The target is the bacterial toxin Y4kP.

Target sequence: MRLIWTRRYLRELDAIGVYIAERNPRAAAKVVRAIHQTTARLLSDNPHLGRSGEIEGTRELVVPGLPYIVAYRVTEEQVDIVFVQHAAREWPDDA

Starting antibody Fv, with heavy (H:) and light (L:) chains each numbered sequentially: VH: QVQLVQSGAEVKKPGSSVKVSCRASGGIGDKFALSWVRQAPGQGLEWMGGIITGLESTHYAQKFQGRVTITADASTSTAYMELSSLRSEDTAVYYCARELPLDPNSILGPYFAFGYWGQGTLVTVSS VL: AIRMTQSPSSVSASVGDRVTITCRASQSIDDDLAWYQQKPGKAPKLLIYSASTLQSGVPSRFSGSGSGTDFTLTISSLQPEDFATYYCQQDVNIDYTFGPGTKVDIK

Predicted starting complex, target first:
Amino acid sequence: MRLIWTRRYLRELDAIGVYIAERNPRAAAKVVRAIHQTTARLLSDNPHLGRSGEIEGTRELVVPGLPYIVAYRVTEEQVDIVFVQHAAREWPDDA
Amino acid sequence: QVQLVQSGAEVKKPGSSVKVSCRASGGIGDKFALSWVRQAPGQGLEWMGGIITGLESTHYAQKFQGRVTITADASTSTAYMELSSLRSEDTAVYYCARELPLDPNSILGPYFAFGYWGQGTLVTVSS
Amino acid sequence: AIRMTQSPSSVSASVGDRVTITCRASQSIDDDLAWYQQKPGKAPKLLIYSASTLQSGVPSRFSGSGSGTDFTLTISSLQPEDFATYYCQQDVNIDYTFGPGTKVDIK
């Protein structure tokens, strides 16, 4: 299924990487790529893999092995990747 | 300053492929995000796809999925766009474009709009 | 993909006129909208991003407004060098789309 990546998701993913890179630049790049590539693989194959999200109309993928949650929406033709954040953070505003 | 320099104009026959290069200079580093946008004569702008080297990912407009391949060589700061199975309606100027200046600490290159454009490469497909 | 439309398709105006160009998105794109100017034979040039933020080096006679689905580019006092085609573009999603363009002819 086609994935559509929002600019919001990419900004938030970059912010995660920037935060980690202050202490470990190699780990930052690795974590950021892992979140993105795992999300792409899992949701391309199984768009309904995530649980119902806290924001209405969204689903949430807990990224395996990492403390990050990806919020997304499923439509008839595509999956919209809306945002990402650390699992311990307060949930962001409406997508 | 970021400068994008593209390869020269090409004349191709229907059914063939074309590969256009775009070299970034001016302190860009080996991580970048770059898109390809085309414009047929007298027509508007059309995004074809892009590459984000920091994520090792490519993205394609649905219209071009399966016909376009975007690659990059980080060691030369050069991106490539290959369009296959050319038809006459693929006659266009092909631009590479890069998003606005990055936060020095960014690892993805935040996307705010296309602030930098190559000079364009005319590809003519004629029988 | 998000469909972008523009109005008018063309306009003829005199130096000093106020010119307004509108852009509409098929769904909400918040403020993730850019405006470009393109002169014949040249690459597009970014004017405005995030709906209303003027790019460095762009004259202050250009301004942008709007959010959601309806956006406006305004040229407060048209100059001879403003003869061009203007495009809007959504960047809320990586699958970027452009409006069809508005051609501004100077009498």
């Amino acid at each position: 299924m086609r994935l559509i990546w929002t600019r919001r998701y990419l900004r938030e993913l970059d912010a995660i990487g920037v935060y980690i890179a202050e202490r470990n630049p190699r780990a930052a790049a690795k974590v950021v790529r892992a979140i993105h590539q795992t999300t792409a693989r899992l949701l391309s194959d199984n768009p309904h893999l995530g649980r119902s999200g806290e924001i209405e109309g969204t689903r949430e993928l807990v990224v395996p092995g990492l403390p990050y949650i990806v919020a997304y929406r499923v439509t008839e033709e595509q999956v919209d990747i809306v945002f990402v954040q650390h699992a311990a953070r307060e949930w962001p505003d409406d997508a | 300053q970021v400068q994008l320099v593209q390869s020269g104009a090409e004349v191709k026959k229907p059914g063939s492929s074309v590969k256009v290069s775009c070299r970034a200079s001016g302190g860009i580093g080996d991580k970048f995000a770059l898109s390809w946008v085309r414009q047929a004569p007298g027509q508007g702008l059309e995004w074809m796809g892009g590459i984000i080297t920091g994520l090792e990912s490519t993205h394609y407009a649905q219209k071009f999925q399966g016909r376009v391949t975007i690659t990059a060589d980080a060691s030369t700061s050069t991106a490539y766009m290959e369009l296959s199975s050319l038809r006459s309606e693929d006659t266009a100027v092909y631009y590479c474009a890069r998003e606005l200046p990055l936060d020095p600490n960014s690892i993805l290159g935040p996307y705010f709009a296309f602030g930098y454009w190559g000079q364009g490469t005319l590809v003519t497909v004629s029988s | 993909a998000i469909r972008m439309t523009q109005s008018p398709s063309s306009v003829s105006a005199s130096v000093g006129d106020r010119v307004t160009i509108t852009c509409r998105a098929s769904q909400s794109i918040d403020d993730d909208l850019a405006w470009y100017q393109q002169k014949p034979g040249k690459a597009p040039k970014l004017l405005i991003y995030s709906a209303s933020t003027l790019q460095s080096g762009v004259p202050s006679r250009f301004s942008g407004s709007g959010s959601g689905t309806d956006f406006t580019l305004t040229i407060s006092s048209l100059q001879p060098e403003d003869f061009a085609t203007y495009y809007c573009q959504q960047d809320v999603n990586i699958d970027y789309t452009f409006g069809p363009g508005t051609k501004v002819d100077i009498k």

All structures and changes in binding here come from prediction, not measurement.

The first mutant combines H:Leu55→Met with H:Tyr111→Trp. The leucine, in CDR-H2, packs against target Leu13, Val32 and His36, while the CDR-H3 tyrosine touches target Leu10 and Arg7. The predicted binding verdict is much worsened. No reliable pose emerges, so any trouble fitting the longer or bulkier side chains is conjecture.

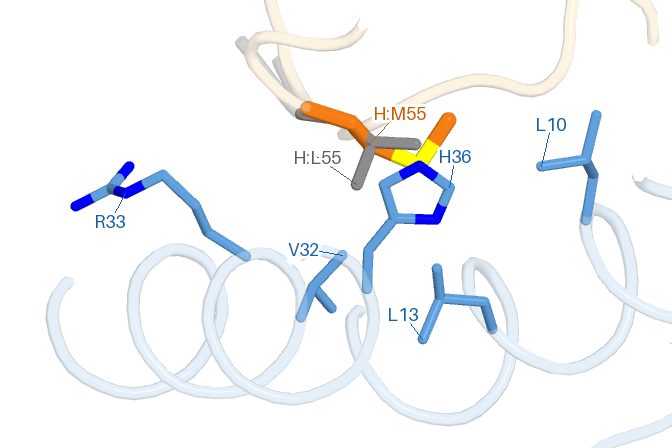
H:Leu55→Met near target Leu13, Val32 and His36, with the old side chain gray, the new one orange and the target blue. These views use one predicted model apiece and draw its polar contacts as dashes; the description keeps to bonds found in a majority of the models.

H:Leu55→Lys comes next, paired with L:Ile94→Leu in CDR-L3, where isoleucine rests on target Trp5 and Leu10. With these edits, the mutant likely ranks far below the running best as a binder. Its placement is uncertain, but burying a charge in the leucine's largely nonpolar site could be costly.

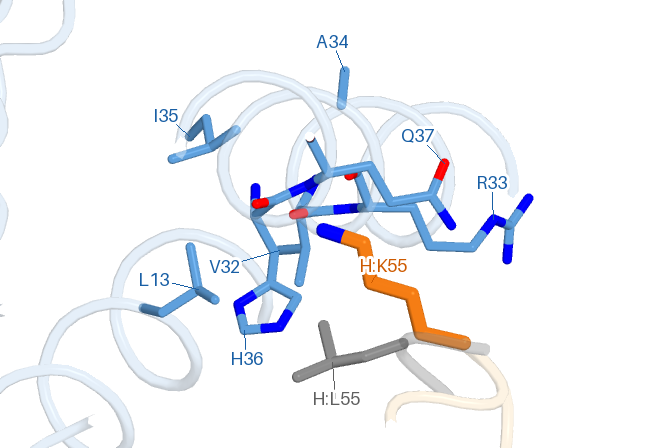
H:Leu55→Lys, overlaid on the earlier pose, near target Leu13, Val32 and His36.

L:Val92→Ala and L:Ile94→Thr alter residues whose backbones hydrogen-bond to those of target Arg7 and Trp5, respectively. Placed in the running best, they favorably shift predicted binding, and both are carried forward. The backbone bonds persist, and threonine gives up Leu10 but adds a hydrogen bond to Trp5's backbone. H:Ile52 now reaches Leu10, and CDR-H2 gains contacts with target His36 and Gln37. Threonine's hydroxyl probably suits the exposed strand edge, though the two edits share the credit.

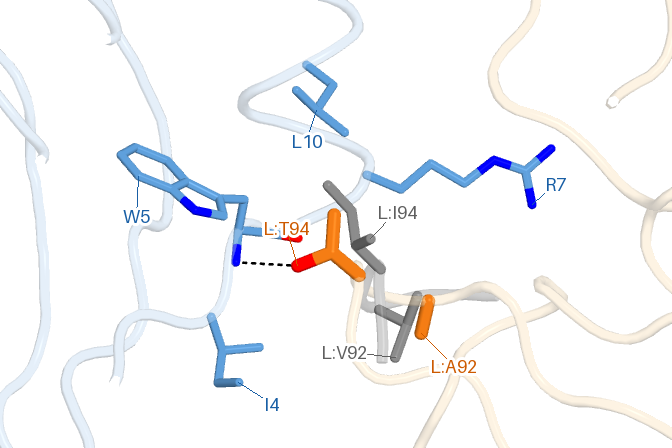
L:Ile94→Thr and L:Val92→Ala beside target Ile4, Trp5, Arg7 and Leu10.

H:Ser57→Gln replaces a hydrogen-bond partner of target His36, and L:Asp32→Ser removes a CDR-L1 salt bridge to target Arg7. Against the running best, modelled binding is far weaker. Glutamine still bonds to His36 and serine bonds to Arg7, but neighbors in CDR-H2 lose contacts with target Val32, Arg33 and Gln37. The missing charge, a displaced loop or both may be responsible.

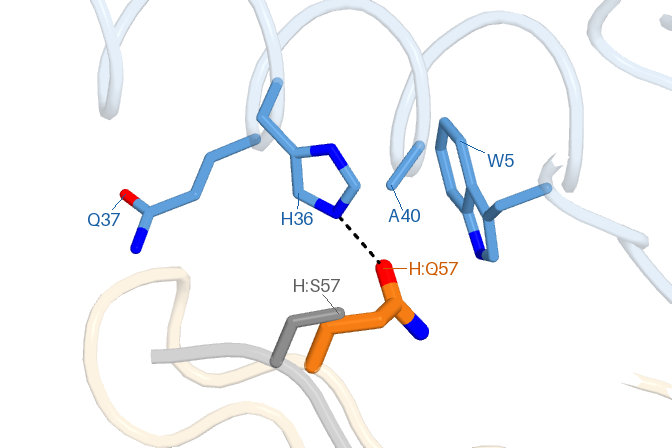
H:Ser57→Gln among target Trp5, His36 and Gln37.

H:Gly54→Asp changes a residue whose backbone bonds to target Arg33, while L:Thr94→Glu changes the partner of target Trp5. Due to these edits, the predicted interaction is severely undermined. Aspartate gains a salt bridge to Arg33, but glutamate loses both hydrogen bonds to Trp5, and H:Glu56 loses contacts too. The new ion pair apparently cannot repay those losses.

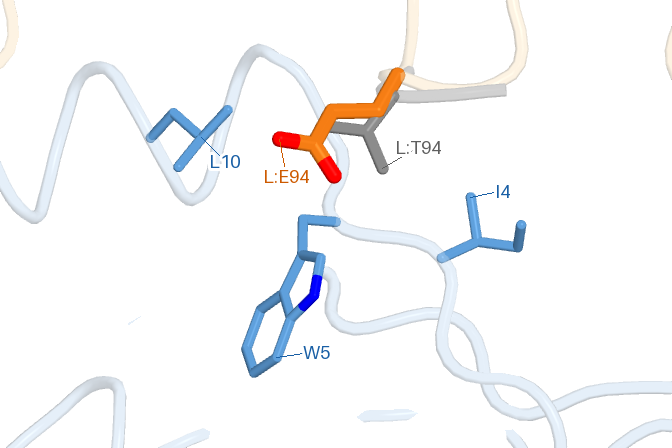
L:Thr94→Glu beside target Ile4, Trp5 and Leu10.

H:Ser57→Arg revisits the contact with target His36, alongside L:Asp91→Asn, which neutralizes another salt-bridge partner of target Arg7. Computed assessment against the target places this mutant far below the running best. Without a dependable pose, crowding near His36 is only a possible cause.

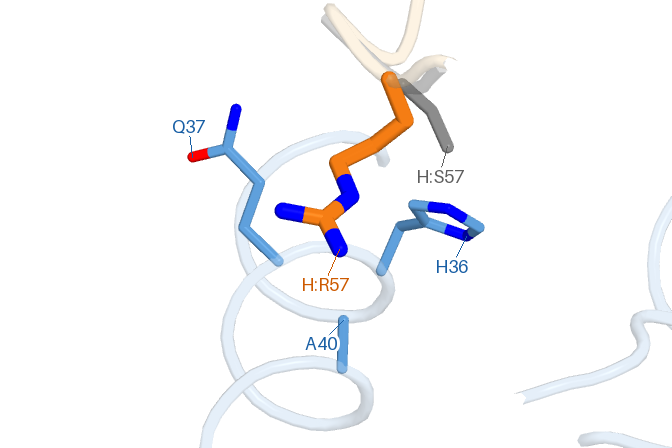
H:Ser57→Arg near target His36, Gln37 and Ala40.

H:Ile107→His is tried with L:Asp91→Tyr. The CDR-H3 isoleucine packs on target Gly17 and Val32 and bonds through its backbone to target Asp14, while the aspartate pairs with target Arg7. The verdict on predicted binding is worsened. Histidine lets go of Val32, and tyrosine merely leans on Arg7. Losing packing and a charge pair together may explain the decline.

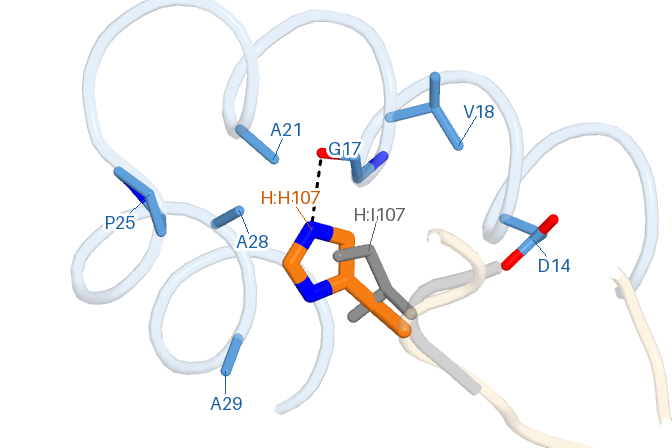
H:Ile107→His near target Asp14, Gly17 and Val18.

H:Leu108→Lys replaces a side chain nestled against target Leu13, Asp14 and Val32, and L:Thr94→Trp replaces the threonine at target Trp5. With both, the mutant likely binds far less well than the running best. The model cannot place it confidently. Lysine may suit the nonpolar patch poorly, and tryptophan may be too large for the strand edge.

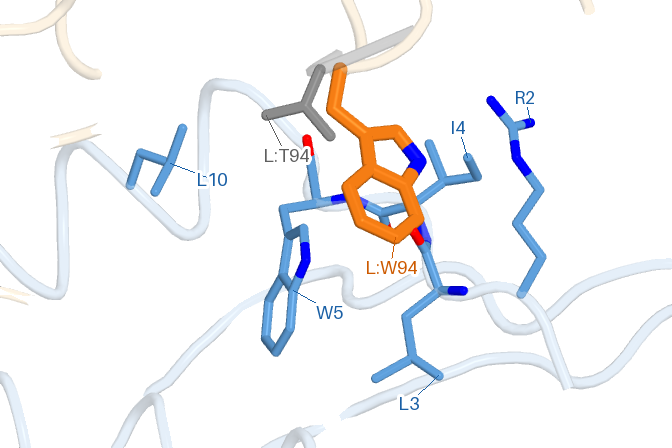
L:Thr94→Trp, overlaid on the earlier pose, near target Ile4, Trp5 and Leu10.

H:Ser57→Val and H:Ser106→Asp remove hydroxyls that bond to target His36 and Asp14, respectively. Introduced into the running best, they shift predicted binding very unfavorably. No trustworthy pose results, but valine's side chain cannot hydrogen-bond, and aspartate would be expected to repel Asp14.

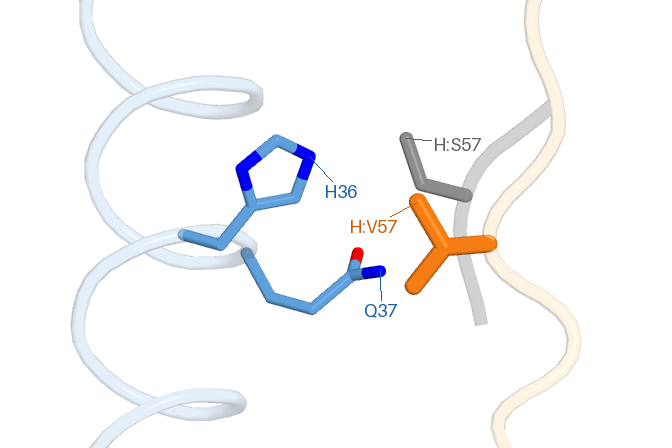
H:Ser57→Val, overlaid on the earlier pose, beside target His36 and Gln37.

H:Leu108→Val shortens the residue lying on target Leu13, Asp14 and Val32, while L:Asn93→Val changes one touching target Ile4. Compared with the running best, computed binding is weaker. H:Val108 falls short of Val32, and several other contacts lapse. L:Val93 adds target Thr6, and contacts form elsewhere with target Trp5 and Arg11, but these gains seem not to offset the looser packing.

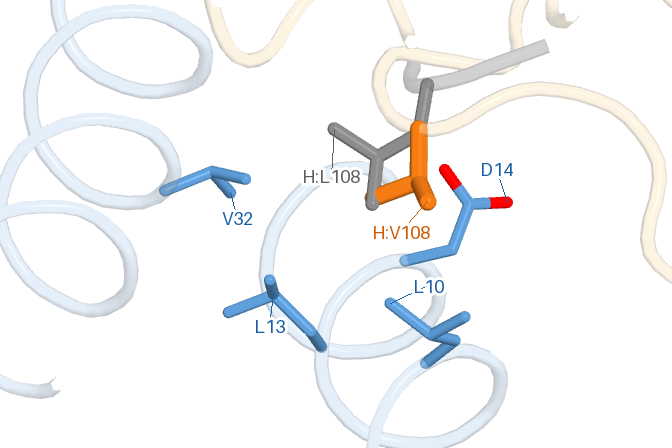
H:Leu108→Val facing target Leu10, Leu13, Asp14 and Val32.

H:Tyr111→Leu and H:Phe112→Tyr alter adjacent rings, the first now lying on target Leu10 and Asp14, the second on target Arg7 and Arg11. The predicted interaction is essentially undisturbed, and the running best stays. Leucine keeps both contacts and adds Arg11, whereas the new tyrosine only grazes the arginines. Arg7 trades L:Asp91 for H:Glu99 and L:Tyr96, suggesting that its partners are somewhat interchangeable.

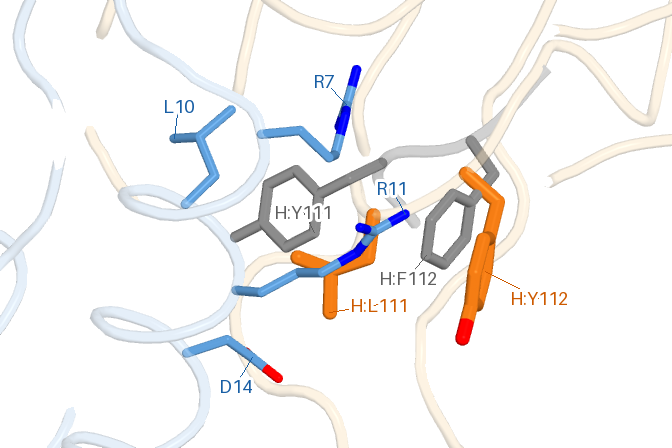
H:Tyr111→Leu and H:Phe112→Tyr beside target Arg7, Leu10, Arg11 and Asp14.

H:Ser106→Leu and H:Tyr111→Lys both change neighbors of target Asp14, which the serine hydrogen-bonds and the tyrosine packs against. Prediction puts this mutant below the running best. Lysine forms a salt bridge with Asp14 and still touches target Leu10, but leucine offers only packing. Covering a carboxylate while removing its hydroxyl partner may cost more than the bridge returns.

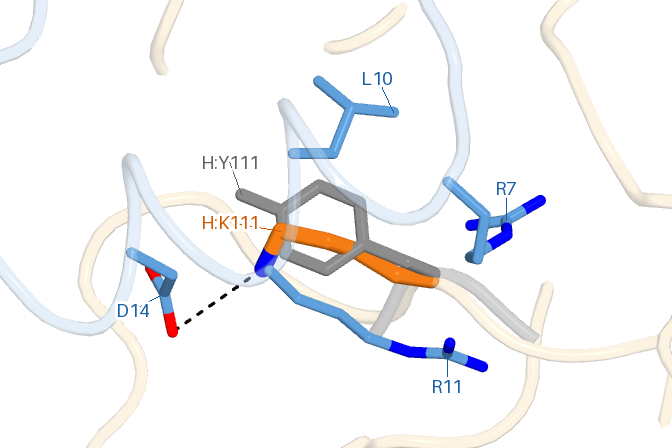
H:Tyr111→Lys among target Arg7, Leu10, Arg11 and Asp14.

H:Ser106→Asp returns at the hydrogen bond to target Asp14, now with L:Asn93→Thr at the contact with target Ile4. By prediction, the binding verdict is greatly worsened. Threonine preserves the Ile4 contact, while aspartate puts a negative charge close to Asp14. Repulsion is the likelier cause, consistent with the earlier mutant carrying this aspartate.

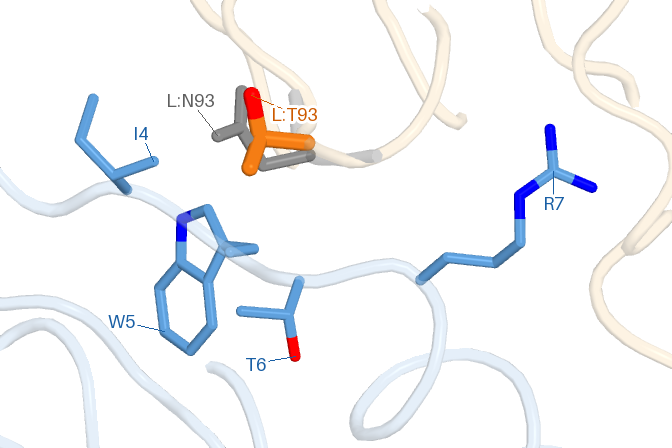
L:Asn93→Thr beside target Ile4, Trp5 and Thr6.

H:Leu55→His puts a polar ring where leucine meets target Leu13, Val32 and His36, and L:Asp32→Gln removes a charge paired with target Arg7. With these edits, the mutant likely ranks well beneath the running best as a binder. Its pose is unresolved, and either edit could be responsible, since both positions have featured in large predicted losses.

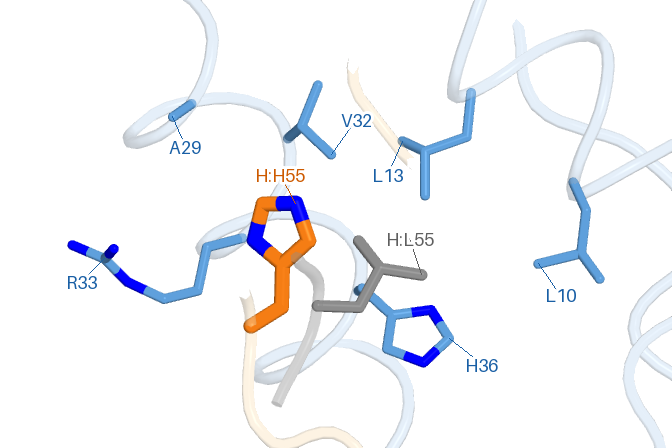
H:Leu55→His near target Leu13, Val32 and His36.

H:Gly54→Tyr adds a ring where only backbone meets target Arg33, and H:Ile107→Arg replaces the packing on target Gly17 and Val32. In the running best, they leave predicted binding about where it was, and neither is kept. Tyrosine picks up target Ala29 and Val32, while arginine leaves Val32 for target Val18 and Ala21. One edit may cover what the other vacates.

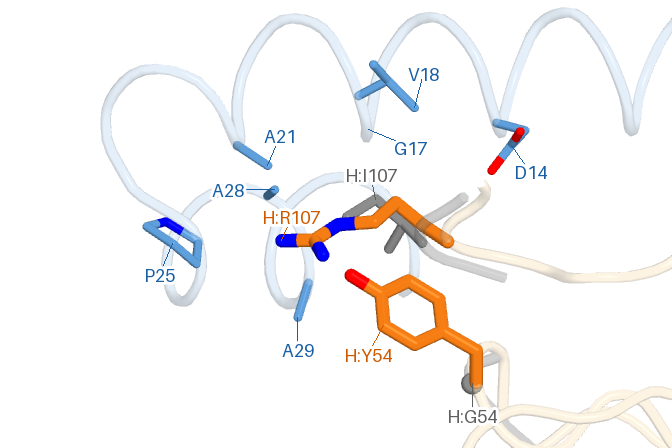
H:Ile107→Arg and H:Gly54→Tyr near target Gly17, Val18, Ala21 and Ala29.

H:Pro110→Thr changes a CDR-H3 residue with no lasting target contact, and H:Phe112→Gly removes the ring lying on target Arg7 and Arg11. Versus the running best, predicted binding is stronger, and both edits are kept. Threonine bonds to Arg7 through backbone and side chain and packs on target Leu10, while glycine hardly touches Arg7. L:Tyr96 also bonds to Arg7 as the L:Asp91 salt bridge disappears. Removing the proline and the ring may let the loop settle around the arginine, though neither edit is tested alone.

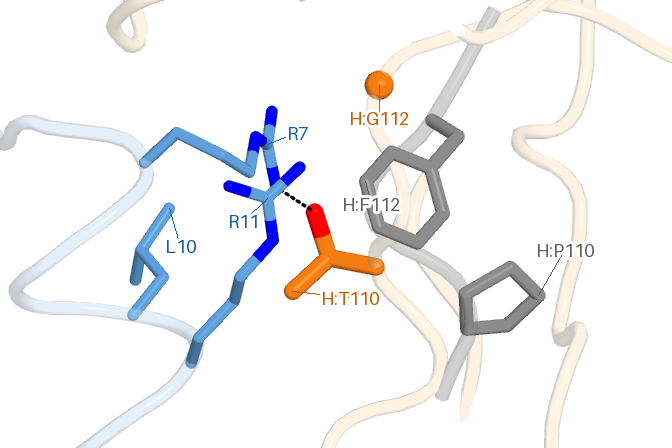
H:Pro110→Thr and H:Phe112→Gly beside target Arg7, Leu10 and Arg11.

The overall best design carries L:Val92→Ala, L:Ile94→Thr, H:Pro110→Thr and H:Phe112→Gly. It has a confidently modelled interface and is predicted to bind far better than the start.

Final sequence: VH: QVQLVQSGAEVKKPGSSVKVSCRASGGIGDKFALSWVRQAPGQGLEWMGGIITGLESTHYAQKFQGRVTITADASTSTAYMELSSLRSEDTAVYYCARELPLDPNSILGTYGAFGYWGQGTLVTVSS VL: AIRMTQSPSSVSASVGDRVTITCRASQSIDDDLAWYQQKPGKAPKLLIYSASTLQSGVPSRFSGSGSGTDFTLTISSLQPEDFATYYCQQDANTDYTFGPGTKVDIK

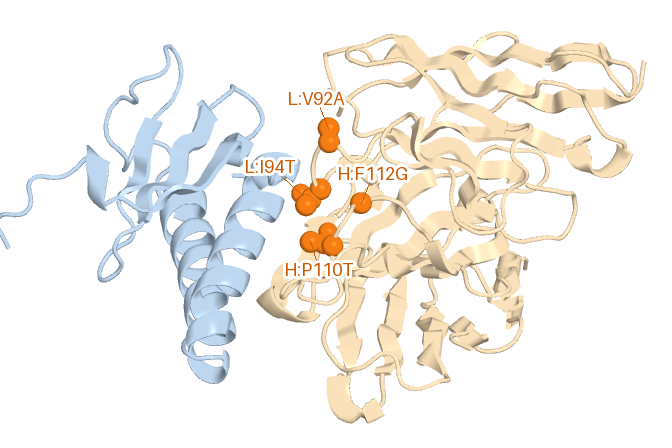
The final complex, with the target pale blue, the binder pale orange and the changed side chains as orange spheres.

Because every edit comes paired, preferences at single positions are inferences. At target Trp5 and Arg7, the predictions favor backbone pairing with CDR-L3, with small L:Ala92 and a hydroxyl-bearing L:Thr94 rather than leucine, glutamate or tryptophan. Around Arg7 they favor hydrogen-bond partners such as H:Thr110 and L:Tyr96, with room left at H:112. Retaining L:Asp32 and L:Asp91 looks prudent, although their salt bridges are absent from the final model.

On the target's helical face around Leu13 and Val32, the predictions favor leucine at H:55 and H:108. They also favor serine at H:57 beside target His36 and at H:106 beside target Asp14, while H:54, H:107 and H:111 tolerate some paired changes. They disfavor a negative charge next to Asp14, charged residues on the nonpolar patch, and new salt bridges gained at the expense of existing hydrogen bonds.